Reading the Interface Between a Minibinder and a PASTA Domain Protein

The target is a beta-lactam-binding protein with a PASTA domain from Actinomycetospora, and the sequence used may be only one domain of it.

Target sequence: MSEDTATTSSRPAARVPELTGVPVSEAHDRALDAGLLAVPENAFHTAAGRAHVGRQDPEPGTSVETGSIVRIWISSD

The site spans a helix bearing the target's Val24, His28, Asp29, Leu32 and Asp33, a strand running from Leu37 to Pro40, and a loop from Glu41 to Thr46, with Gly67, Ile69 and Ile74 alongside. The binder is a helical miniprotein of 78 residues.

Starting binder: QRKKFIRNFKRNIKYIIKQLKRIYKRNPEFAIKYFKEVRKKFRKEKSPESKFFEKLLEVLSNYTGEDVSDFLDFLLQL

Structure prediction before any mutation:
């Protein structure tokens, strides 16, 4: 275990939360609470209040660096 | 087409600005990163929306939190 510079790497890890099935506004809140940024990969116009996350990448539970992007695909209806 | 996509983007601009305010309050660097990622989807487009987001990025990058908050509040009233 080489911890000679423990403050220089991506030490703060975050776990990707479950975002699928969640309304888009709540998905953004969940990502922020985990220290992550949810970024829509498809058309933004589907996020107008009724849309929910249909797919995410990485999968829930994945360890990533704080500040990482979680890609979400928005589904409506 | 792309014009329809951009028109629908205008309908969501207030939502995006609201999210930017939320992120900015917690971590200004995260807000800049979030906005850059959102803007990437329009980088190859020559549209009025792209010019607007370039100006917003300039404000987020060059001004203090109080000025940024006032600017975002103004945008939400549009």
């Amino acid at each position: 275990m080489s911890e000679d510079t423990a403050t220089t790497s991506s030490r703060p890890a975050a776990r990707v939360p479950e975002l699928t099935g969640v309304p888009v506004s709540e998905a953004h809140d969940r990502a922020l609470d985990a220290g992550l940024l949810a970024v829509p990969e498809n058309a933004f116009h589907t996020a107008a209040g009724r849309a929910h996350v249909g797919r995410q990448d990485p999968e829930p539970g994945t360890s990533v660096e704080t500040g990482s992007i979680v890609r979400i695909w928005i589904s409506s209806d | 087409q792309r014009k329809k996509f951009i028109r629908n983007f205008k309908r969501n601009i207030k939502y995006i600005i609201k999210q930017l305010k939320r992120i900015y309050k917690r971590n200004p660097e995260f807000a800049i990163k979030y906005f850059k990622e959102v803007r990437k989807k329009f980088r190859k487009e020559k549209s009025p929306e792209s010019k607007f987001f370039e100006k917003l990025l300039e404000v987020l990058s060059n001004y203090t939190g109080e000025d940024v908050s006032d600017f975002l509040d103004f945008l939400l009233q549009l």

All structures and binding changes here are computational predictions, and none has been checked by measurement. Every substitution is in the binder, and each mutant is made from and compared with the incumbent, the best design so far.

True or false: Tyr15→Glu, Arg22→Pro, Arg26→Glu and Glu37→Val together would boost affinity for the target. False; predicted affinity falls sharply, and no reliable pose emerges. In the incumbent, Tyr15 lies against the target's Val24, Ser25 and His28, while Glu37 rests on its Val39 and Ile69. Arg22 and Arg26 form salt bridges with the target's Asp29 and Asp33. The mutant removes an aromatic ring, puts proline inside a helix and points an acid at an acid, any of which could be costly.

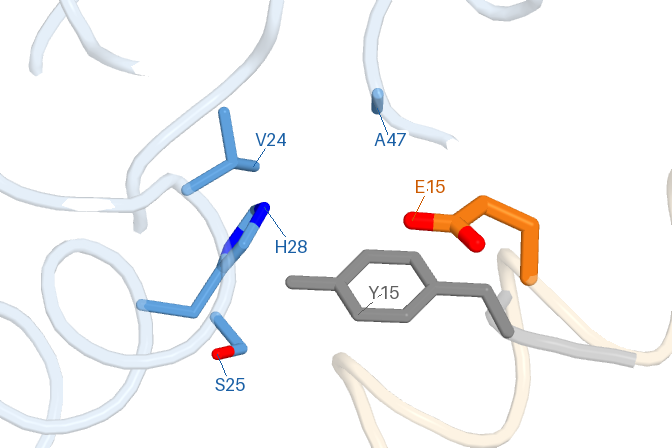
Tyr15→Glu is laid onto the earlier pose near the target's Val24, Ser25 and His28, with the old side chain gray, the new one orange and target residues blue. Each close-up shows one of several predicted models, with close polar atoms joined by dashes; the discussion ignores those that don't recur across predictions.

A colleague thinks the mutant with Phe5→Leu, Arg22→His, Ile23→Ala and Lys41→His binds more poorly than the incumbent. Is that true? Yes, it is predicted to bind far more poorly, with no dependable placement. Phe5 has no steady contact, but Arg22 and Lys41 pair with the target's Asp29 and Glu41, and histidine, shorter and mostly neutral, probably replaces neither well. Alanine also offers less than Ile23 to the target's Leu32 and Leu37.

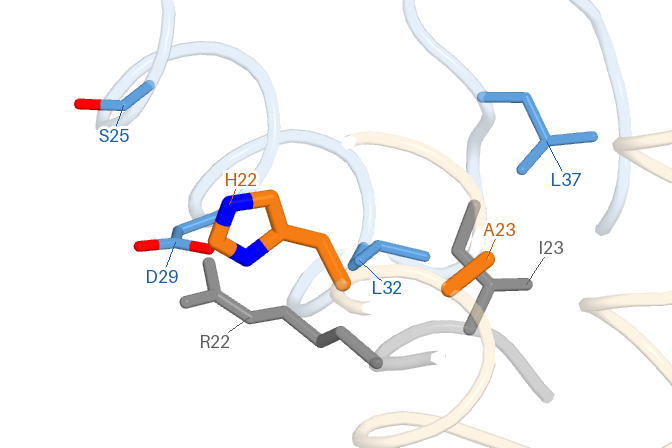
Arg22→His and Ile23→Ala are overlaid on the earlier pose beside the target's Asp29, Leu32 and Leu37.

Do Tyr34→Phe and Phe74→Tyr improve binding? Yes, predicted binding improves, and this mutant becomes the incumbent. Phe34 meets the target's His28 and Leu37 just as tyrosine did, and position 74 has no steady contact in either form. The binder's Tyr15 gains contact with the target's Pro40, while its Arg22 loses contact with Leu32. Shedding a hydroxyl may suit this largely nonpolar patch, but neither substitution is tested alone.

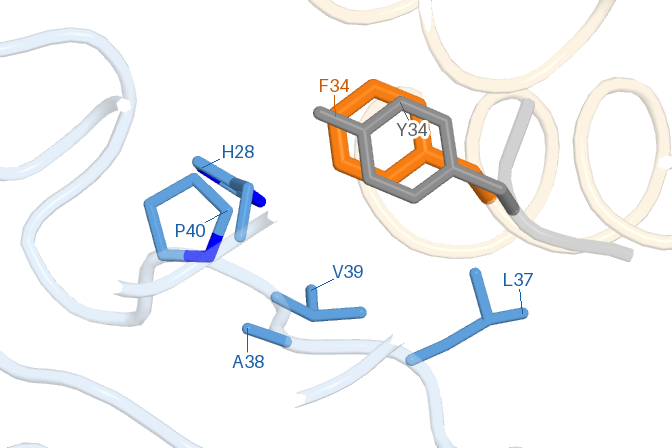
Tyr34→Phe is shown with the target's His28, Leu37, Val39 and Pro40.

Identify the impact of Asn12→Phe and Lys33→Leu on binding strength. Predicted strength is about the same, so the incumbent stays. Asn12 touches the target's Phe44 and hydrogen-bonds to its backbone; Phe12 trades that bond for packing against Ala43 and Phe44, and the binder's Phe9 also comes to touch Phe44. Leu33 keeps lysine's contacts with the target's Leu37 and Ile69 but cannot hydrogen-bond to the Gly67 backbone. Gains and losses may cancel.

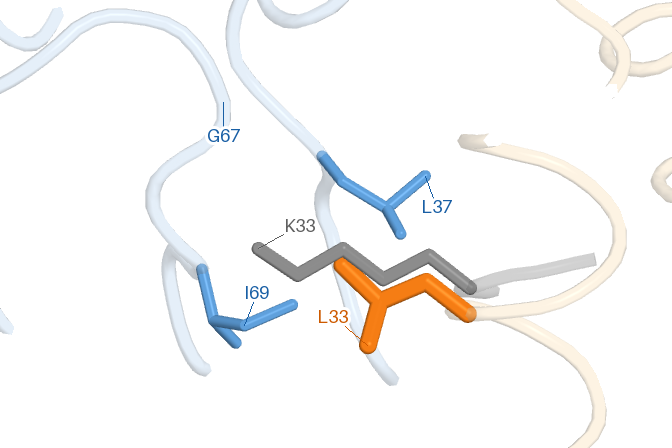
Lys33→Leu is shown with the target's Leu37, Gly67 and Ile69.

Does the binder bind better with Asn12→Phe and Phe35→Leu? Yes, it is predicted to, and both substitutions are carried forward. Phe12 again exchanges a hydrogen bond for packing on the target's Ala43 and Phe44, this time with the binder's Lys33 intact. Position 35 makes no steady contact before or after. The two Phe12 mutants together suggest that the ring helps and losing Lys33 hurts, though Leu35 could contribute through the binder's fold.

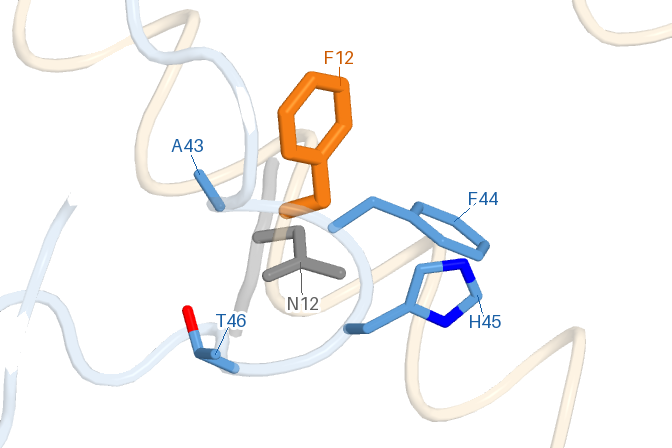
Asn12→Phe is shown beside the target's loop from Ala43 to Thr46.

Imagine a mutant that differs from the incumbent only by Phe9→Ile, Phe12→Glu, Ile23→Ala and Phe30→Ile. How would its affinity compare? Predicted affinity is much lower, and the pose is uncertain. The incumbent's Phe9 and Phe12 both touch the target's Phe44, its Ile23 meets Leu32 and Leu37, and its Phe30 covers those leucines along with Gly35 and Gly67. Shrinking these side chains or giving them a charge probably weakens both ends of the interface.

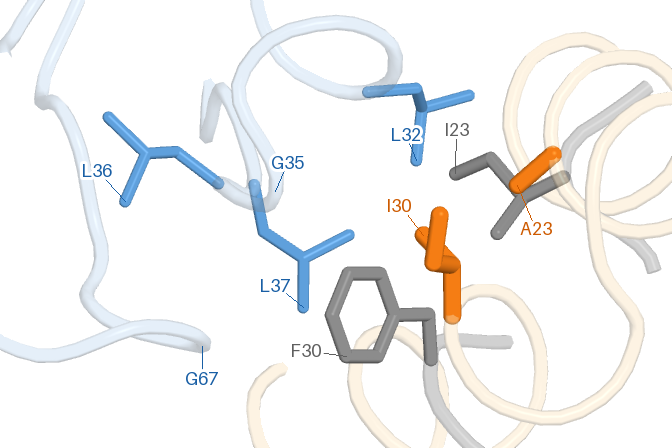
Phe30→Ile and Ile23→Ala are overlaid on the earlier pose near the target's Leu32, Gly35, Leu37 and Gly67.

True or false: Asn8→Arg, Arg11→Pro, Lys41→Arg and Lys46→Phe together would boost affinity. True; predicted affinity rises, and this is the new incumbent. Arg41 keeps the salt bridge with the target's Glu41 and adds packing on Val39, despite nearing the positive Arg71. Position 8 swaps contact with the target's Phe44 for a backbone hydrogen bond to His45, and position 11 moves from Ala47 to His45. Proline is often tolerated at the start of a helix, where this one sits. Position 46 has no steady contact either way.

Other binder residues shift too: Phe12 reaches the target's Pro40, Phe34 gains contact with His28, and Tyr15 trades Ala43 for Phe44. The benefit belongs to the set as a whole.

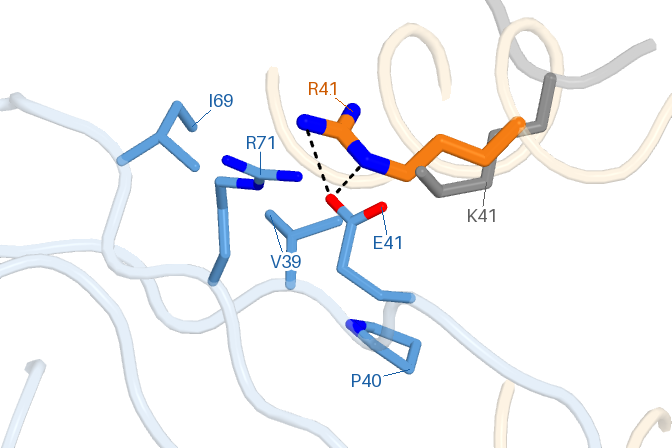
Lys41→Arg is shown with the target's Val39, Glu41 and Arg71.

Is a colleague right that Tyr15→Gly with Phe34→Met weakens binding? Yes, predicted binding is far weaker, with no trustworthy pose. Tyr15 now touches the target's Val24, His28, Pro40, Phe44 and Ile74 and hydrogen-bonds to His28, while Phe34 meets His28, Leu37, Val39 and Pro40. Glycine likely leaves a central gap and loosens the helix, and flexible methionine may substitute poorly for a flat ring.

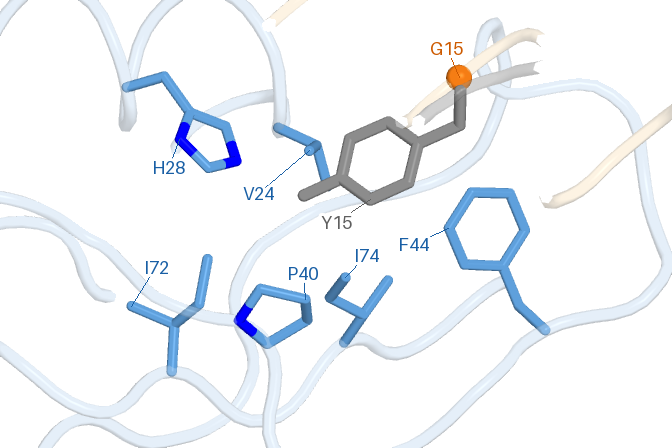
Tyr15→Gly is overlaid on the earlier pose among the target's Val24, His28, Pro40, Phe44 and Ile74.

Do Arg26→Tyr, Lys33→Asp and Glu37→Leu improve binding? No, predicted binding is much worse, and the binder cannot be placed reliably. Tyrosine cannot keep Arg26's salt bridge with the target's Asp33. Aspartate lacks the long stem that Lys33 lays on the target's Leu37 and Ile69, as well as the amine that bonds to Gly67. Leucine might seem suited to the target's Val39 and Ile69, where Glu37 rests, but its own effect is obscured.

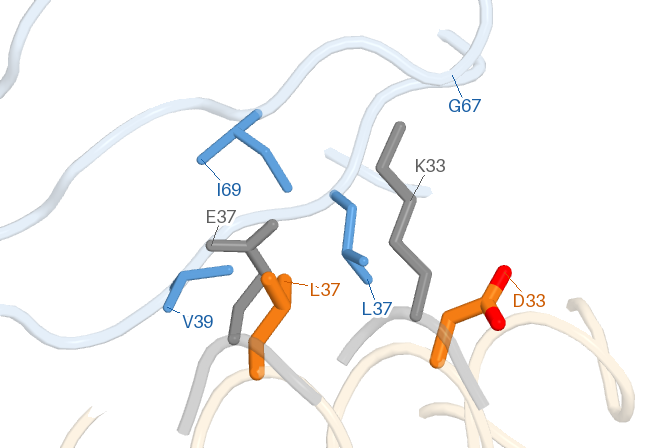
Lys33→Asp and Glu37→Leu are overlaid on the earlier pose near the target's Leu37, Val39, Gly67 and Ile69.

Identify the impact of Ile23→His and Phe42→Leu on binding strength. Predicted strength drops steeply, leaving no convincing pose. Ile23 sits against the target's Leu32 and Leu37, a greasy spot that probably suits a polar ring poorly. Phe42 spreads along the target from Pro40 to Ala43, a stretch that leucine would likely cover less fully.

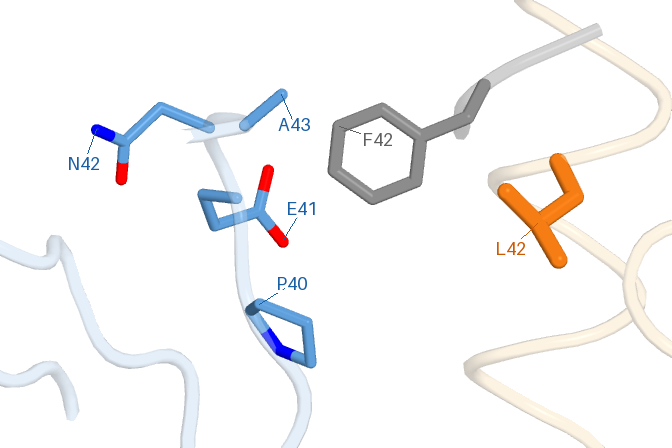
Phe42→Leu is overlaid on the earlier pose along the target's Pro40 to Ala43.

Does the binder bind better with Phe12→Gly and Phe42→Lys? No, it is predicted to bind worse, though it retains a pose. Phe12 packs against the target's Pro40, Ala43 and Phe44, whereas Gly12 only grazes Phe44, and Lys42 keeps none of Phe42's steady contacts. The binder's Tyr15 also loses the target's Phe44, and its Lys33 loses Ile69. Since a pose survives without either ring, His23 may be the larger problem in the preceding mutant.

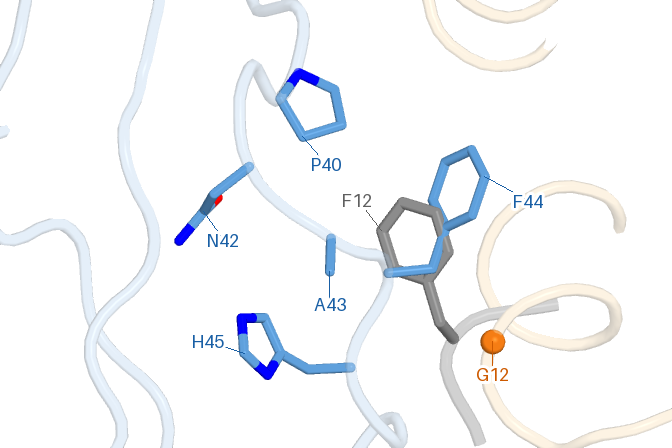
Phe12→Gly is shown with the target's Pro40, Ala43 and Phe44.

Imagine the incumbent with Phe12→Tyr, Arg22→Asp, Glu37→Asp and Phe42→Tyr. How would its affinity compare? Expected affinity is far lower, with no reliable pose. Asp22 would face the target's Asp29, plausibly turning attraction into repulsion. The shorter acid at position 37 may not reach the target's Val39 and Ile69, and both tyrosines bring hydroxyls to where plain rings pack around its Pro40 and Ala43.

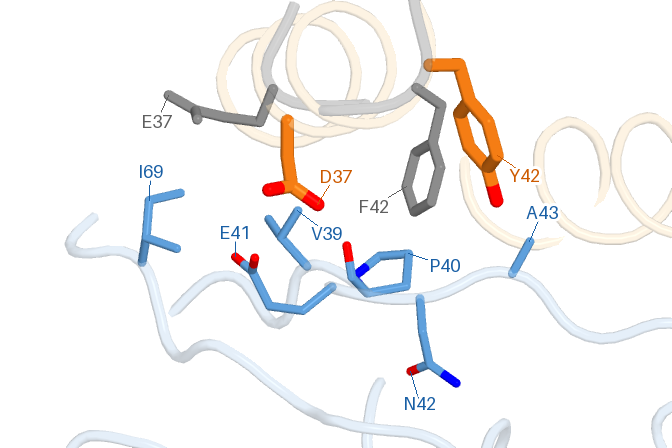
Phe42→Tyr and Glu37→Asp are overlaid on the earlier pose near the target's Val39 to Ala43 and Ile69.

True or false: Phe12→Tyr and Arg41→Tyr would boost affinity. False; computed affinity falls a long way, and the placement is unresolved. Tyr41 lacks the charge with which arginine pairs with the target's Glu41, and it may fit differently against Val39. Tyr12 might crowd the target's loop around Ala43 and Phe44. Both mutants carrying Tyr12 fare badly, but each also loses a salt bridge.

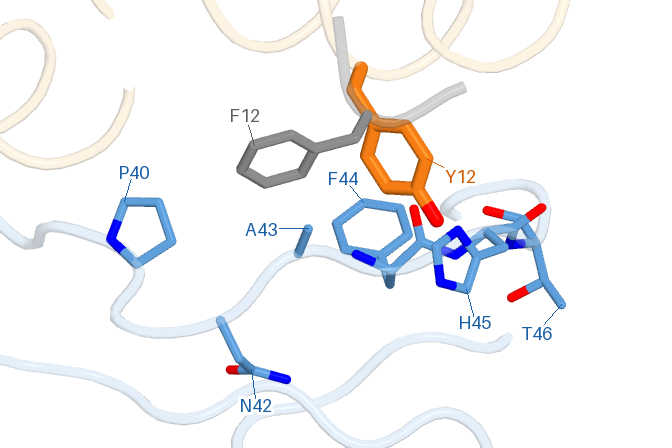
Phe12→Tyr is overlaid on the earlier pose beside the target's Pro40, Ala43 and Phe44.

A colleague expects Arg8→Lys, Arg22→Lys and Arg41→Tyr to make binding poorer. Would you agree? Yes, predicted binding is much poorer, again without a dependable pose. The lysines preserve charge, although they may not reproduce Arg8's backbone bond to the target's His45 or Arg22's pairing with Asp29. Tyr41 is shared with the previous mutant, making the lost bridge to the target's Glu41 a reasonable but unproven suspect.

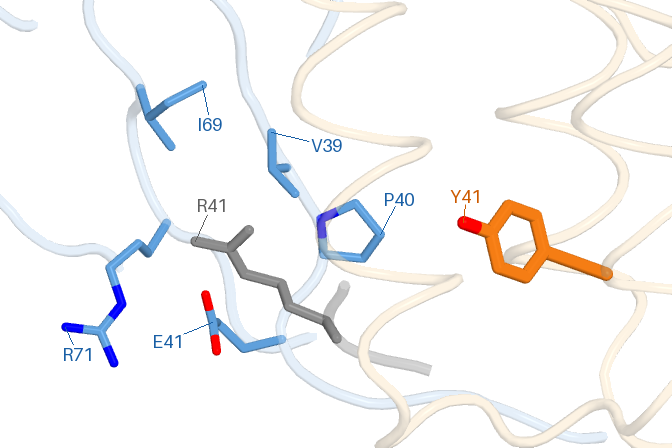
Arg41→Tyr is overlaid on the earlier pose near the target's Val39, Glu41 and Arg71.

Do Arg26→Asp, Phe30→Thr and Phe34→Leu improve binding? No, they are predicted to make it far worse, and no credible pose is found. Arg26 touches the target's Leu32 and pairs with its Asp33, which an aspartate would likely repel. Phe30 and Phe34 both lie against the target's Leu37, and smaller side chains probably leave that hydrophobic surface poorly covered.

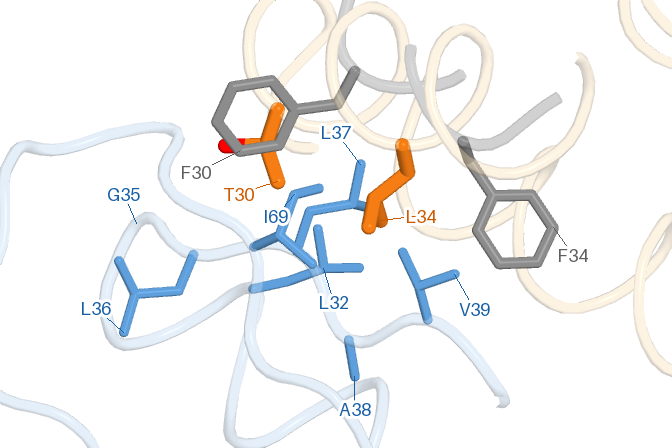
Phe30→Thr and Phe34→Leu are overlaid on the earlier pose near the target's Leu32, Gly35, Leu37 and Val39.

Identify the impact of Phe9→Ala, Ile13→Ala and Asp70→Ala on binding strength. Predicted strength increases, and the mutant becomes the incumbent. Phe9 touches the target's Ala43 and His45, whereas Ala9 has no steady contact, and neither do positions 13 and 70 before or after. The contacts do not explain the gain. Alanine's preference for helices might help the binder hold its shape.

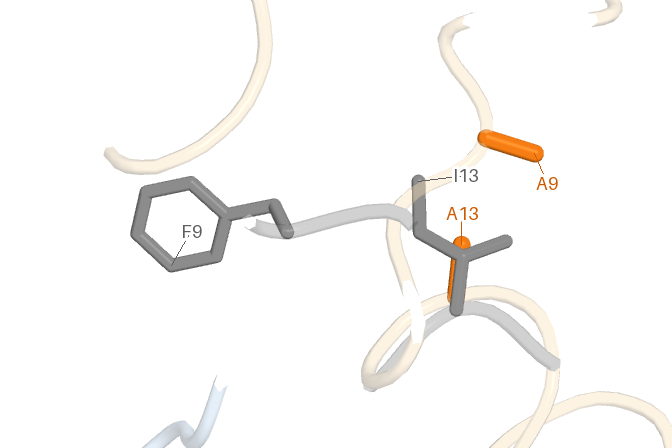
Phe9→Ala and Ile13→Ala are shown with the old binder laid onto the new pose and no target residue near enough to draw.

This last mutant is the best design overall, with a confidently modelled interface and far better predicted binding than the start. It carries Asn8→Arg, Phe9→Ala, Arg11→Pro, Asn12→Phe, Ile13→Ala, Tyr34→Phe, Phe35→Leu, Lys41→Arg, Lys46→Phe, Asp70→Ala and Phe74→Tyr.

Final binder: QRKKFIRRAKPFAKYIIKQLKRIYKRNPEFAIKFLKEVRKRFRKEFSPESKFFEKLLEVLSNYTGEDVSAFLDYLLQL

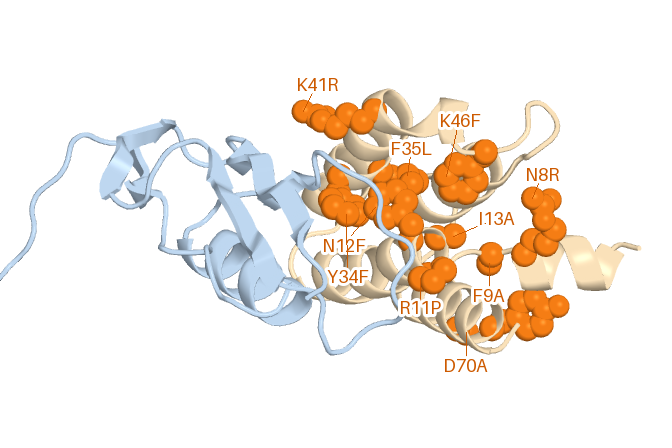
The whole final complex is shown with the target pale blue, the binder pale orange and side chains that differ from the start as orange spheres.

Because every mutant combines substitutions, the preferences at single positions are inferences. The predictions favor a hydrophobic, largely aromatic face on the binder's second and third helices. Ile23, Phe30 and Phe34 gather around the target's Leu37, Tyr15 spans its His28, Pro40 and Phe44, and Phe12 and Phe42 cover its loop around Ala43.

Around this face they favor long charged side chains: Arg22 and Arg26 opposite the target's Asp29 and Asp33, Arg41 opposite its Glu41, and Lys33 and Glu37 lying against its Ile69. They disfavor designs that put acids opposite the target's aspartates, give up the positive charge at binder position 41, or make the central hydrophobic residues smaller or more polar.